# Fitting a nanobody to a DUF2019 domain-containing protein

This site on a DUF2019 domain-containing protein from Archangiaceae mixes aromatic and aliphatic side chains with charged and polar ones across several helices and loops. A binder has to cover the oily patches while compensating any polar group that it takes out of water.

Target sequence: MKKARLKTLSTENLIEEFRTLSSEHIRAIREGPLGHANRKYETLVAIRGELRERGSEAKHQLLELLTAPDLGTRFWAASSILTFAPHAGERERAEQVLTELAQTQKNSLGFKASMVLEQWKAGTFNPP

Starting nanobody: EVQLVESGGGLVQPGGSLRLSCAASGFTFSDYWMSWVRQAPGKGLEWIGRINTGGSTLYNPSLKSLVTISRDNSKNTLYLQMNSLRAEDTATYYCARNGKGNPNKMYWGQGTTVTVSS

Predicted complex (target, then binder):
């Protein structure tokens, strides 16, 4: 999705696109083909970048996805919030979501959550 | 251009062992976490494990006793040692580079096929 098009979308529409695409990205990682996952990743990063530029209202809407029914959406929301300079409470919520995923999901999603947590605790987690 | 080329696959009998290699180019290999993933025919992707830049490994608990991941940074090569192979280990095995500080983005090789059969 082009950067210029993202700027024309409401925050609510960006959040809905993020929710949908995060589910699709994690499904692509789980089921294959592997080539589709990186395109979805690049679009999610672009949406997250636009949300970050929009400030605290966008962050608050993204925080609501931490309790989404879809676990891929929870993963993407939690790992993204860590990059939004979160306050301590927001950080703890995101960390808890990732911890629960790492502990309960015996698949690629749980493994990804554990890698994010490991890098975060080491101070080396630095996605775009 | 990032390239990951897996090799060492083939036909092996049950109970056998196999060592897969992944030759990396187009990036500073020693700076990146690396992973092995496999896909059995008709199944989803199964993560095998990762090795970080310091050589520390983390494995899928169900495979931990059967596999060993190692790396040789001087040869830009990632390895997967598999032992006591079973028919259910038949799969295409993929080498993957994790993003630097970014485990959500991965670059994948073309894969090498391992068939465990009498």
């Amino acid at each position: 999705m082009k950067k210029a098009r993202l700027k024309t979308l409401s925050t609510e529409n960006l959040i809905e696109e993020f929710r949908t695409l995060s589910s699709e990205h994690i499904r692509a990682i789980r089921e294959g083909p592997l080539g589709h996952a990186n395109r979805k990743y690049e679009t999610l990063v672009a949406i997250r970048g636009e949300l970050r530029e929009r400030g605290s209202e966008a962050k608050h809407q993204l925080l609501e996805l931490l309790t989404a029914p879809d676990l891929g959406t929870r993963f993407w929301a939690a790992s993204s919030i860590l990059t939004f300079a979160p306050h301590a409470g927001e950080r703890e919520r995101a960390e808890q979501v990732l911890t629960e995923l790492a502990q309960t999901q015996k698949n690629s999603l749980g493994f990804k959550a554990s890698m994010v947590l490991e890098q975060w605790k080491a101070g080396t987690f630095n996605p775009p | 251009e990032v390239q990951l080329v897996e090799s060492g696959g083939g036909l092996v009998q049950p109970g056998g062992s196999l060592r897969l290699s992944c030759a990396a180019s187009g990036f500073t290999f020693s700076d990146y976490w690396m992973s092995w993933v496999r896909q059995a025919p008709g199944k989803g992707l199964e993560w095998i494990g990762r090795i970080n830049t310091g050589g520390s490994t983390l494995y899928n608990p169900s495979l931990k006793s059967l596999v060993t991941i190692s790396r040789d940074n001087s040869k830009n090569t990632l390895y997967l040692q598999m032992n006591s192979l079973r028919a259910e280990d038949t799969a295409t095995y993929y080498c993957a580079r994790n993003g630097k500080g970014n485990p959500n983005k991965m670059y994948w090789g073309q894969g090498t096929t391992v068939t465990v059969s009498s």

Structures and binding effects alike are computed by a model that assesses the interface; none is measured. Numbering runs sequentially along each chain, without an antibody scheme. Each step makes one replacement in the parent sequence, the best design up to that point.

## Step 1: N98I

In the binder's CDR3, N98 only grazes target M115. What does isoleucine do here?

Predicted binding is stronger, and N98I joins the parent sequence. I98 rests against M115, probably a better nonpolar match for methionine. Binder G101 gains a backbone hydrogen bond to target Q119, while binder M106 loses one to target N38.

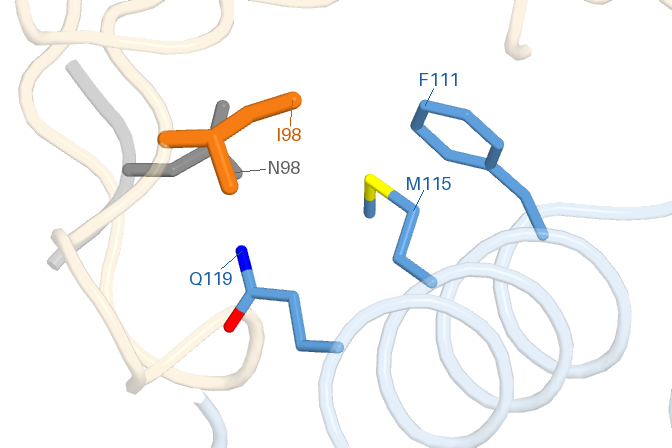
N98I beside target F111, M115 and Q119, with the old side chain gray, the new one orange and target residues blue. These views use one predicted model apiece and draw its polar contacts as dashes; only those that persist from model to model count as bonds in the text.

## Step 2: N102D

Binder N102 in CDR3 lies against target P127 and hydrogen-bonds to target Y41 and, through its backbone, Q119. How does a negative charge fare?

The replacement is computed to be favorable and is carried forward. D102 loses the Q119 bond but keeps the other contacts and adds packing against Y41. Framework contacts form with target R30 and E31, while binder G101 loses its Q119 bond. A snugger fit at Y41 may contribute.

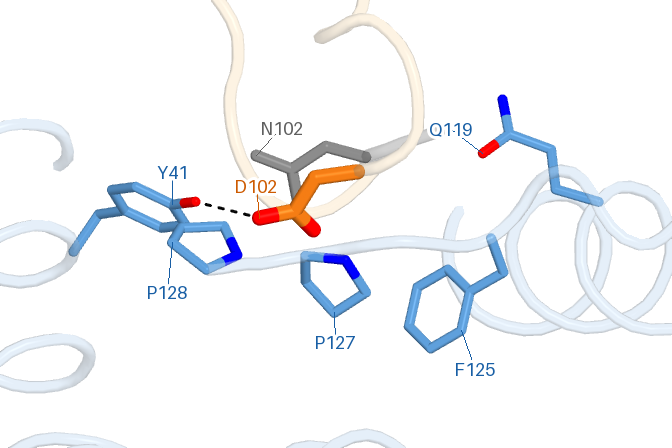
N102D among target Y41, Q119, F125 and P127.

## Step 3: N104W

In CDR3, binder N104 nestles against target Y41, F75 and W76, with backbone and side-chain hydrogen bonds to target K112. What happens with tryptophan?

It scores far below the parent sequence, so N104 stays. W104 additionally reaches target R48, S79, F125 and P127, hydrogen-bonding to S79, but the K112 bonds disappear, as do framework contacts with target R30 and E31. Its bulk likely disturbs the wider fit.

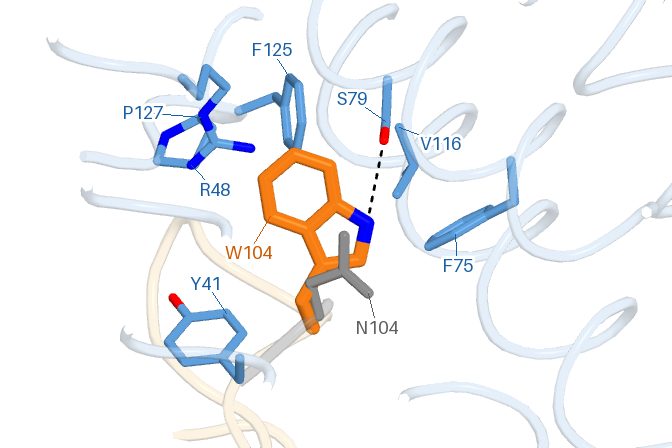
N104W surrounded by target Y41, R48, F75, S79 and F125.

## Step 4: W33Y

Binder W33 in CDR1 covers target M115, E118 and Q119. How does tyrosine compare?

Predicted binding is weaker, and tryptophan remains. Y33 only skims E118 and Q119 and loses M115, suggesting that a single ring cannot span this stretch of helix.

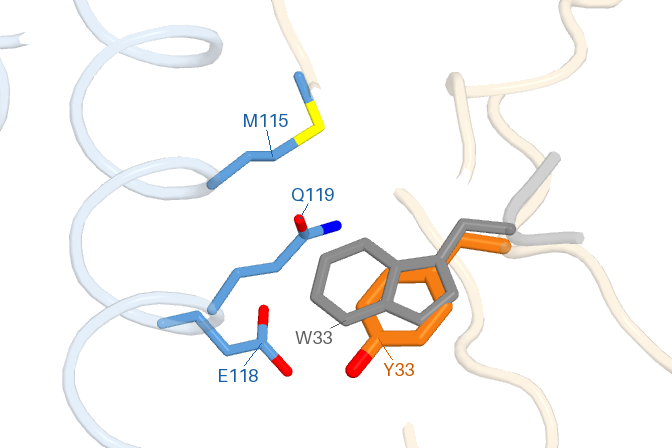
W33Y facing target M115, E118 and Q119.

## Step 5: R50Y

In CDR2, binder R50 lies along target F111 and M115 and forms a salt bridge with target E118. What is the effect of tyrosine?

Predicted binding is essentially unchanged, and R50 stays. Y50 preserves the packing and hydrogen-bonds to E118, as binder N52 now does too. These bonds may compensate for the salt bridge.

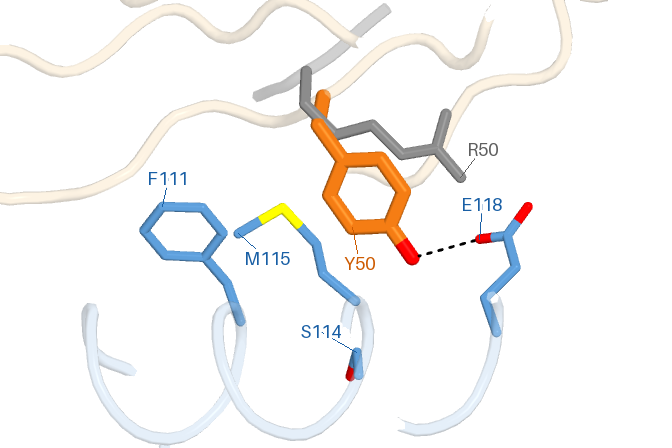
R50Y with target F111, S114, M115 and E118.

## Step 6: N52T

Binder N52, also in CDR2, makes only glancing contact with target E118. What does threonine change?

The design scores about level with the parent sequence, which is retained. T52 has no lasting target contact, so the position appears peripheral.

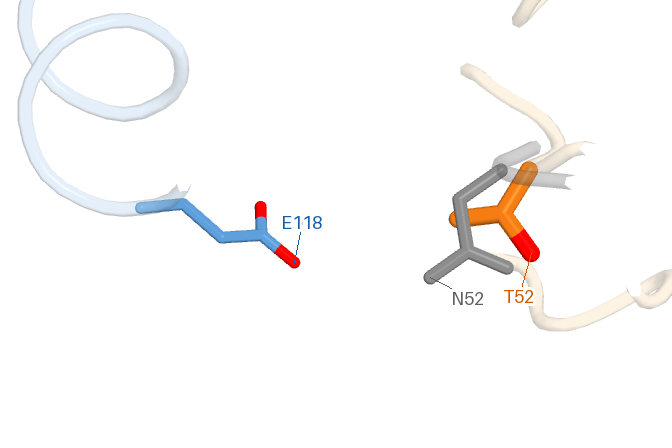
N52T near target E118.

## Step 7: G99H

Binder G99 in CDR3 just brushes target Q119. What comes of adding a histidine side chain?

The replacement is computed to be roughly neutral and is not kept. H99 finds no stable partner on the target, which may explain the indifference, although binder Q39 loses its hydrogen bond to the backbone of target E31.

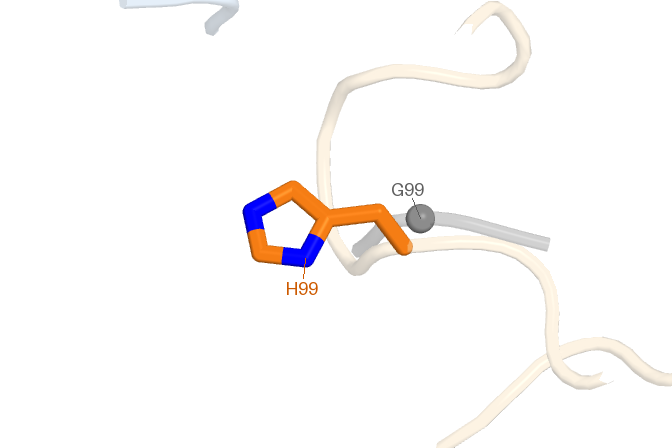
G99H, with no target residue close enough to be drawn.

## Step 8: K105V

In CDR3, binder K105 leans on target Y41. How does short, branched valine fare?

It is predicted to impair binding, so lysine stays. V105 still touches Y41, leaving no obvious lost contact to blame. Charge may matter, since K105 forms a salt bridge with target E42 in the starting complex.

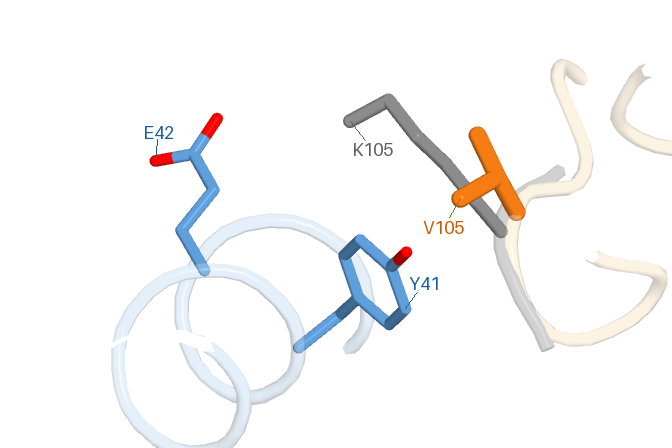
K105V beside target Y41 and E42.

## Step 9: K105W

What if tryptophan takes the place of binder K105 against target Y41?

Predicted binding is much weaker, and lysine again remains. W105 keeps the Y41 contact and adds no others. Both a small and a large nonpolar residue fall short, which suggests a preference for a flexible, positive side chain near target E42.

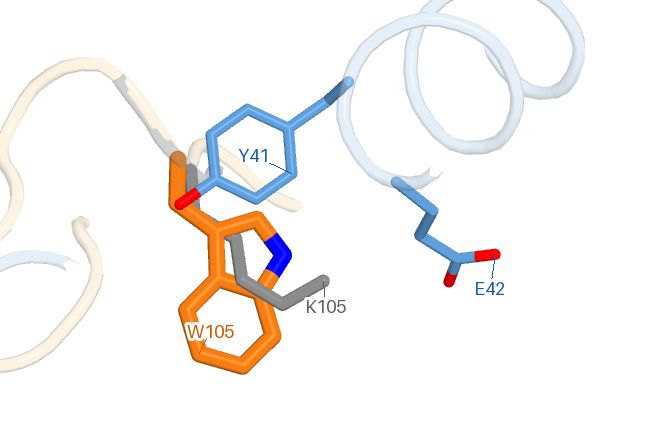
K105W next to target Y41 and E42.

## Step 10: M106S

Binder M106 in CDR3 makes faint contact with target N38 and K112. How does serine compare?

Predicted binding hardly moves, and the parent sequence stands. S106 touches the same pair just as lightly, so methionine's side chain probably contributes little.

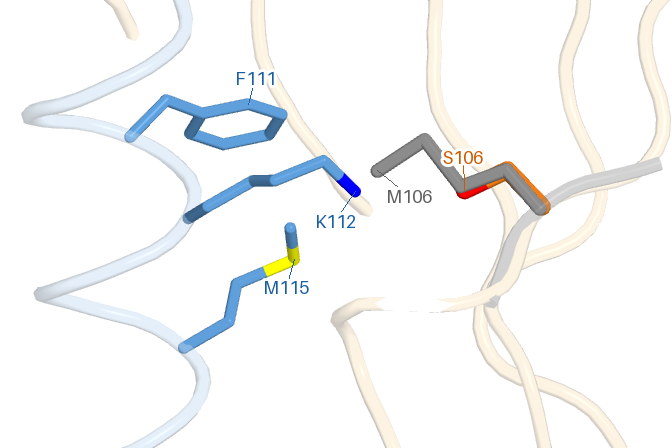
M106S with target F111, K112 and M115.

## Step 11: N104Y

Binder N104 still sits against target Y41, F75 and W76 and bonds to target K112. What does tyrosine do in this pocket?

The replacement is computed to be strongly unfavorable and is dropped. Y104 keeps F75 and W76 and hydrogen-bonds to target R48, but loses Y41 and K112. Binder P103 also loses its backbone bond to K112. As with tryptophan, a large ring seems to displace the loop.

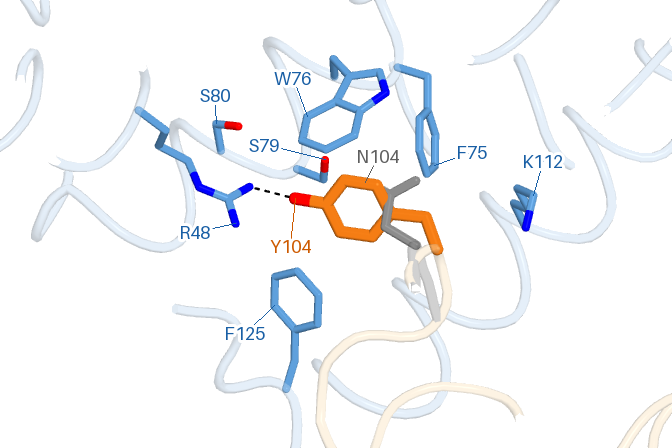
N104Y among target R48, F75, W76 and K112.

## Step 12: P103Y

In CDR3, binder P103 tucks among target M115, V116, Q119 and F125, its backbone hydrogen-bonded to target K112. What follows from a change to tyrosine?

The design scores far below the parent sequence, so proline stays. Y103 retains K112, M115 and Q119 but loses V116 and F125, and binder W33 parts from Q119. Proline's compact ring probably both fits the hollow and shapes the loop.

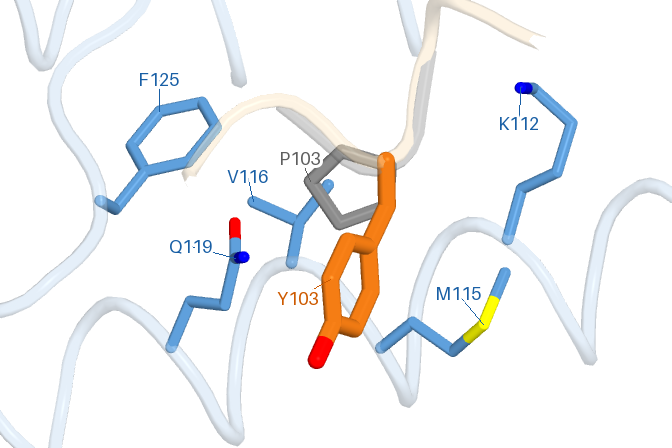
P103Y with target K112, M115, V116, Q119 and F125.

## Step 13: D102F

Binder D102 hydrogen-bonds to target Y41 and rests against both Y41 and P127. How does phenylalanine fare beside these rings?

It is predicted to impair binding severely, and D102 remains. F102 holds no consistent target contact. Binder M106 regains its bond to target N38, but contacts with target R30, E31 and K112 are lost. A bulky ring unable to bond to Y41 likely shifts the binder.

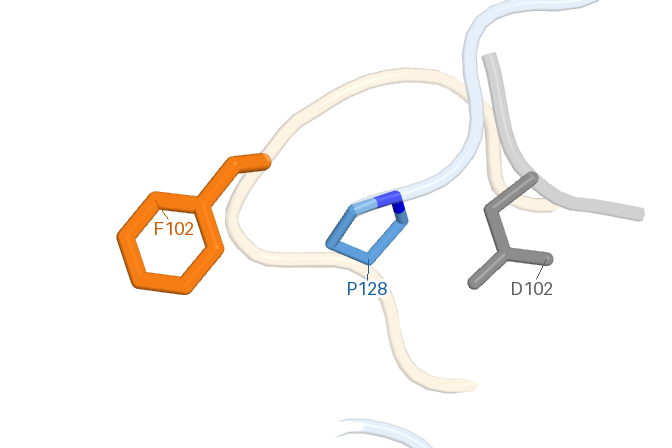
D102F near target P128, with the old binder laid onto the new pose.

## Step 14: G101T

Binder G101 in CDR3 shares a backbone-to-backbone hydrogen bond with target N126. What happens when it becomes threonine?

The design scores above the parent sequence and takes its place. T101 keeps that bond, adds a side-chain hydrogen bond to the N126 backbone and packs against the same residue. Binder G99 also gains a backbone bond to target Q119. Threonine's hydroxyl probably helps secure this target loop.

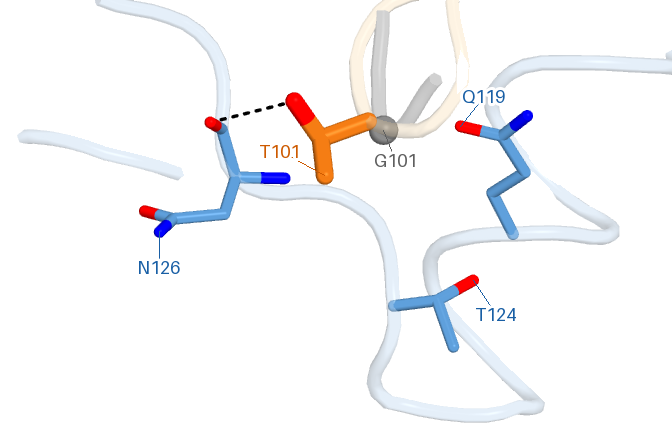
G101T beside target Q119, T124 and N126.

## Step 15: D102N

With T101 in place, binder D102 still engages target Y41 and P127. What does a return to asparagine do?

Predicted binding is much weaker, so aspartate is kept. N102 retains the Y41 hydrogen bond and P127 contact and gains a backbone bond to target Q119, but loses packing against Y41. These modest changes hardly explain so large an effect. Together with step 2, the result suggests that the negative charge matters.

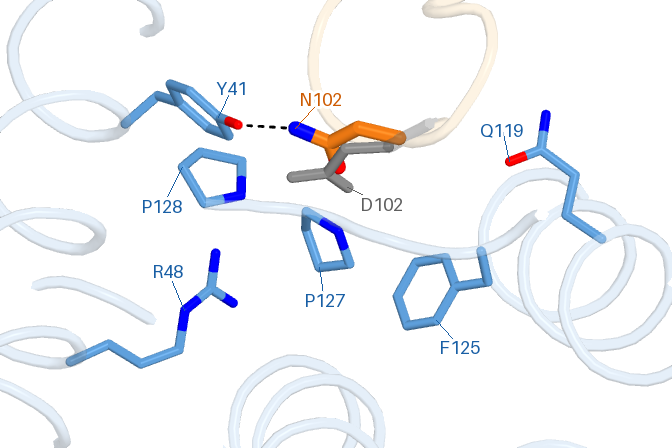
D102N among target Y41, R48, Q119 and P127.

## Step 16: R50L

Binder R50 pairs with target E118 while lying across target F111 and M115. How does leucine compare?

It is computed to be highly unfavorable, and arginine stays. L50 still touches F111 and M115 but offers E118 no partner, and binder W33 loses contact with M115. Since hydrogen-bonding tyrosine is tolerated, a polar partner for E118 appears to be the requirement.

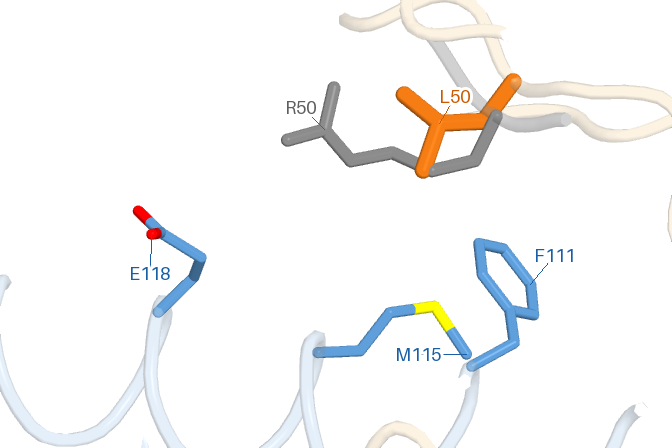
R50L facing target F111, M115 and E118.

## Step 17: N104L

In the current parent sequence, binder N104 rests against target Y41, F75 and W76. What is the effect of leucine?

Predicted binding is about the same, and N104 is retained. L104 keeps all three contacts and also touches target K112, while binder L45 reaches target G32. Leucine is close to asparagine in size, so the three replacements here suggest that size matters more than polarity.

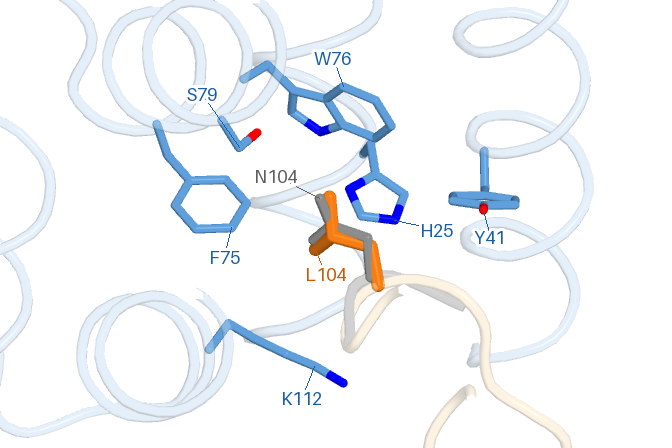
N104L with target Y41, F75, W76 and K112.

## What this target wants from a binder

The best design carries N98I, G101T and N102D. Its interface is modelled with confidence, and its predicted binding is far stronger than that of the starting nanobody.

Final sequence: EVQLVESGGGLVQPGGSLRLSCAASGFTFSDYWMSWVRQAPGKGLEWIGRINTGGSTLYNPSLKSLVTISRDNSKNTLYLQMNSLRAEDTATYYCARIGKTDPNKMYWGQGTTVTVSS

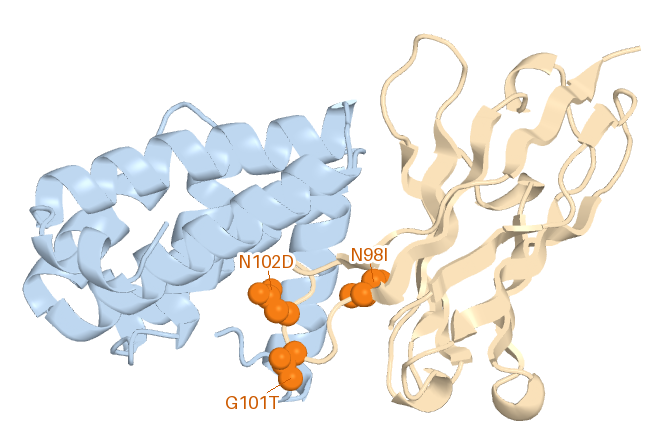
The final complex, with the target pale blue, the binder pale orange and side chains that differ from the start as orange spheres.

The predictions favor a closely fitted CDR3. Nonpolar I98 suits target M115, and the hydroxyl of T101 suits the backbone of target N126. Around target Y41, the binder does best with negative D102 and positive K105, the latter forming a salt bridge with target E42. Compact P103 fits against target V116 and F125, while binder position 104 calls for something the size of asparagine or leucine beside target F75 and W76.

Outside CDR3, they favor the broad ring of binder W33 over target M115, E118 and Q119, and arginine or tyrosine at position 50 to combine packing with a polar bond to E118. Framework residues L45, W47, L58 and W108 add nonpolar contacts around target I29, L34 and F111, though no replacement tests them.

Binder positions 52, 99 and 106 each tolerate the one replacement tried. The predictions argue against bulky aromatics at binder positions 102 through 105, removing the charge at 102 or 105, shrinking the ring at 33, and leaving target E118 without a polar partner.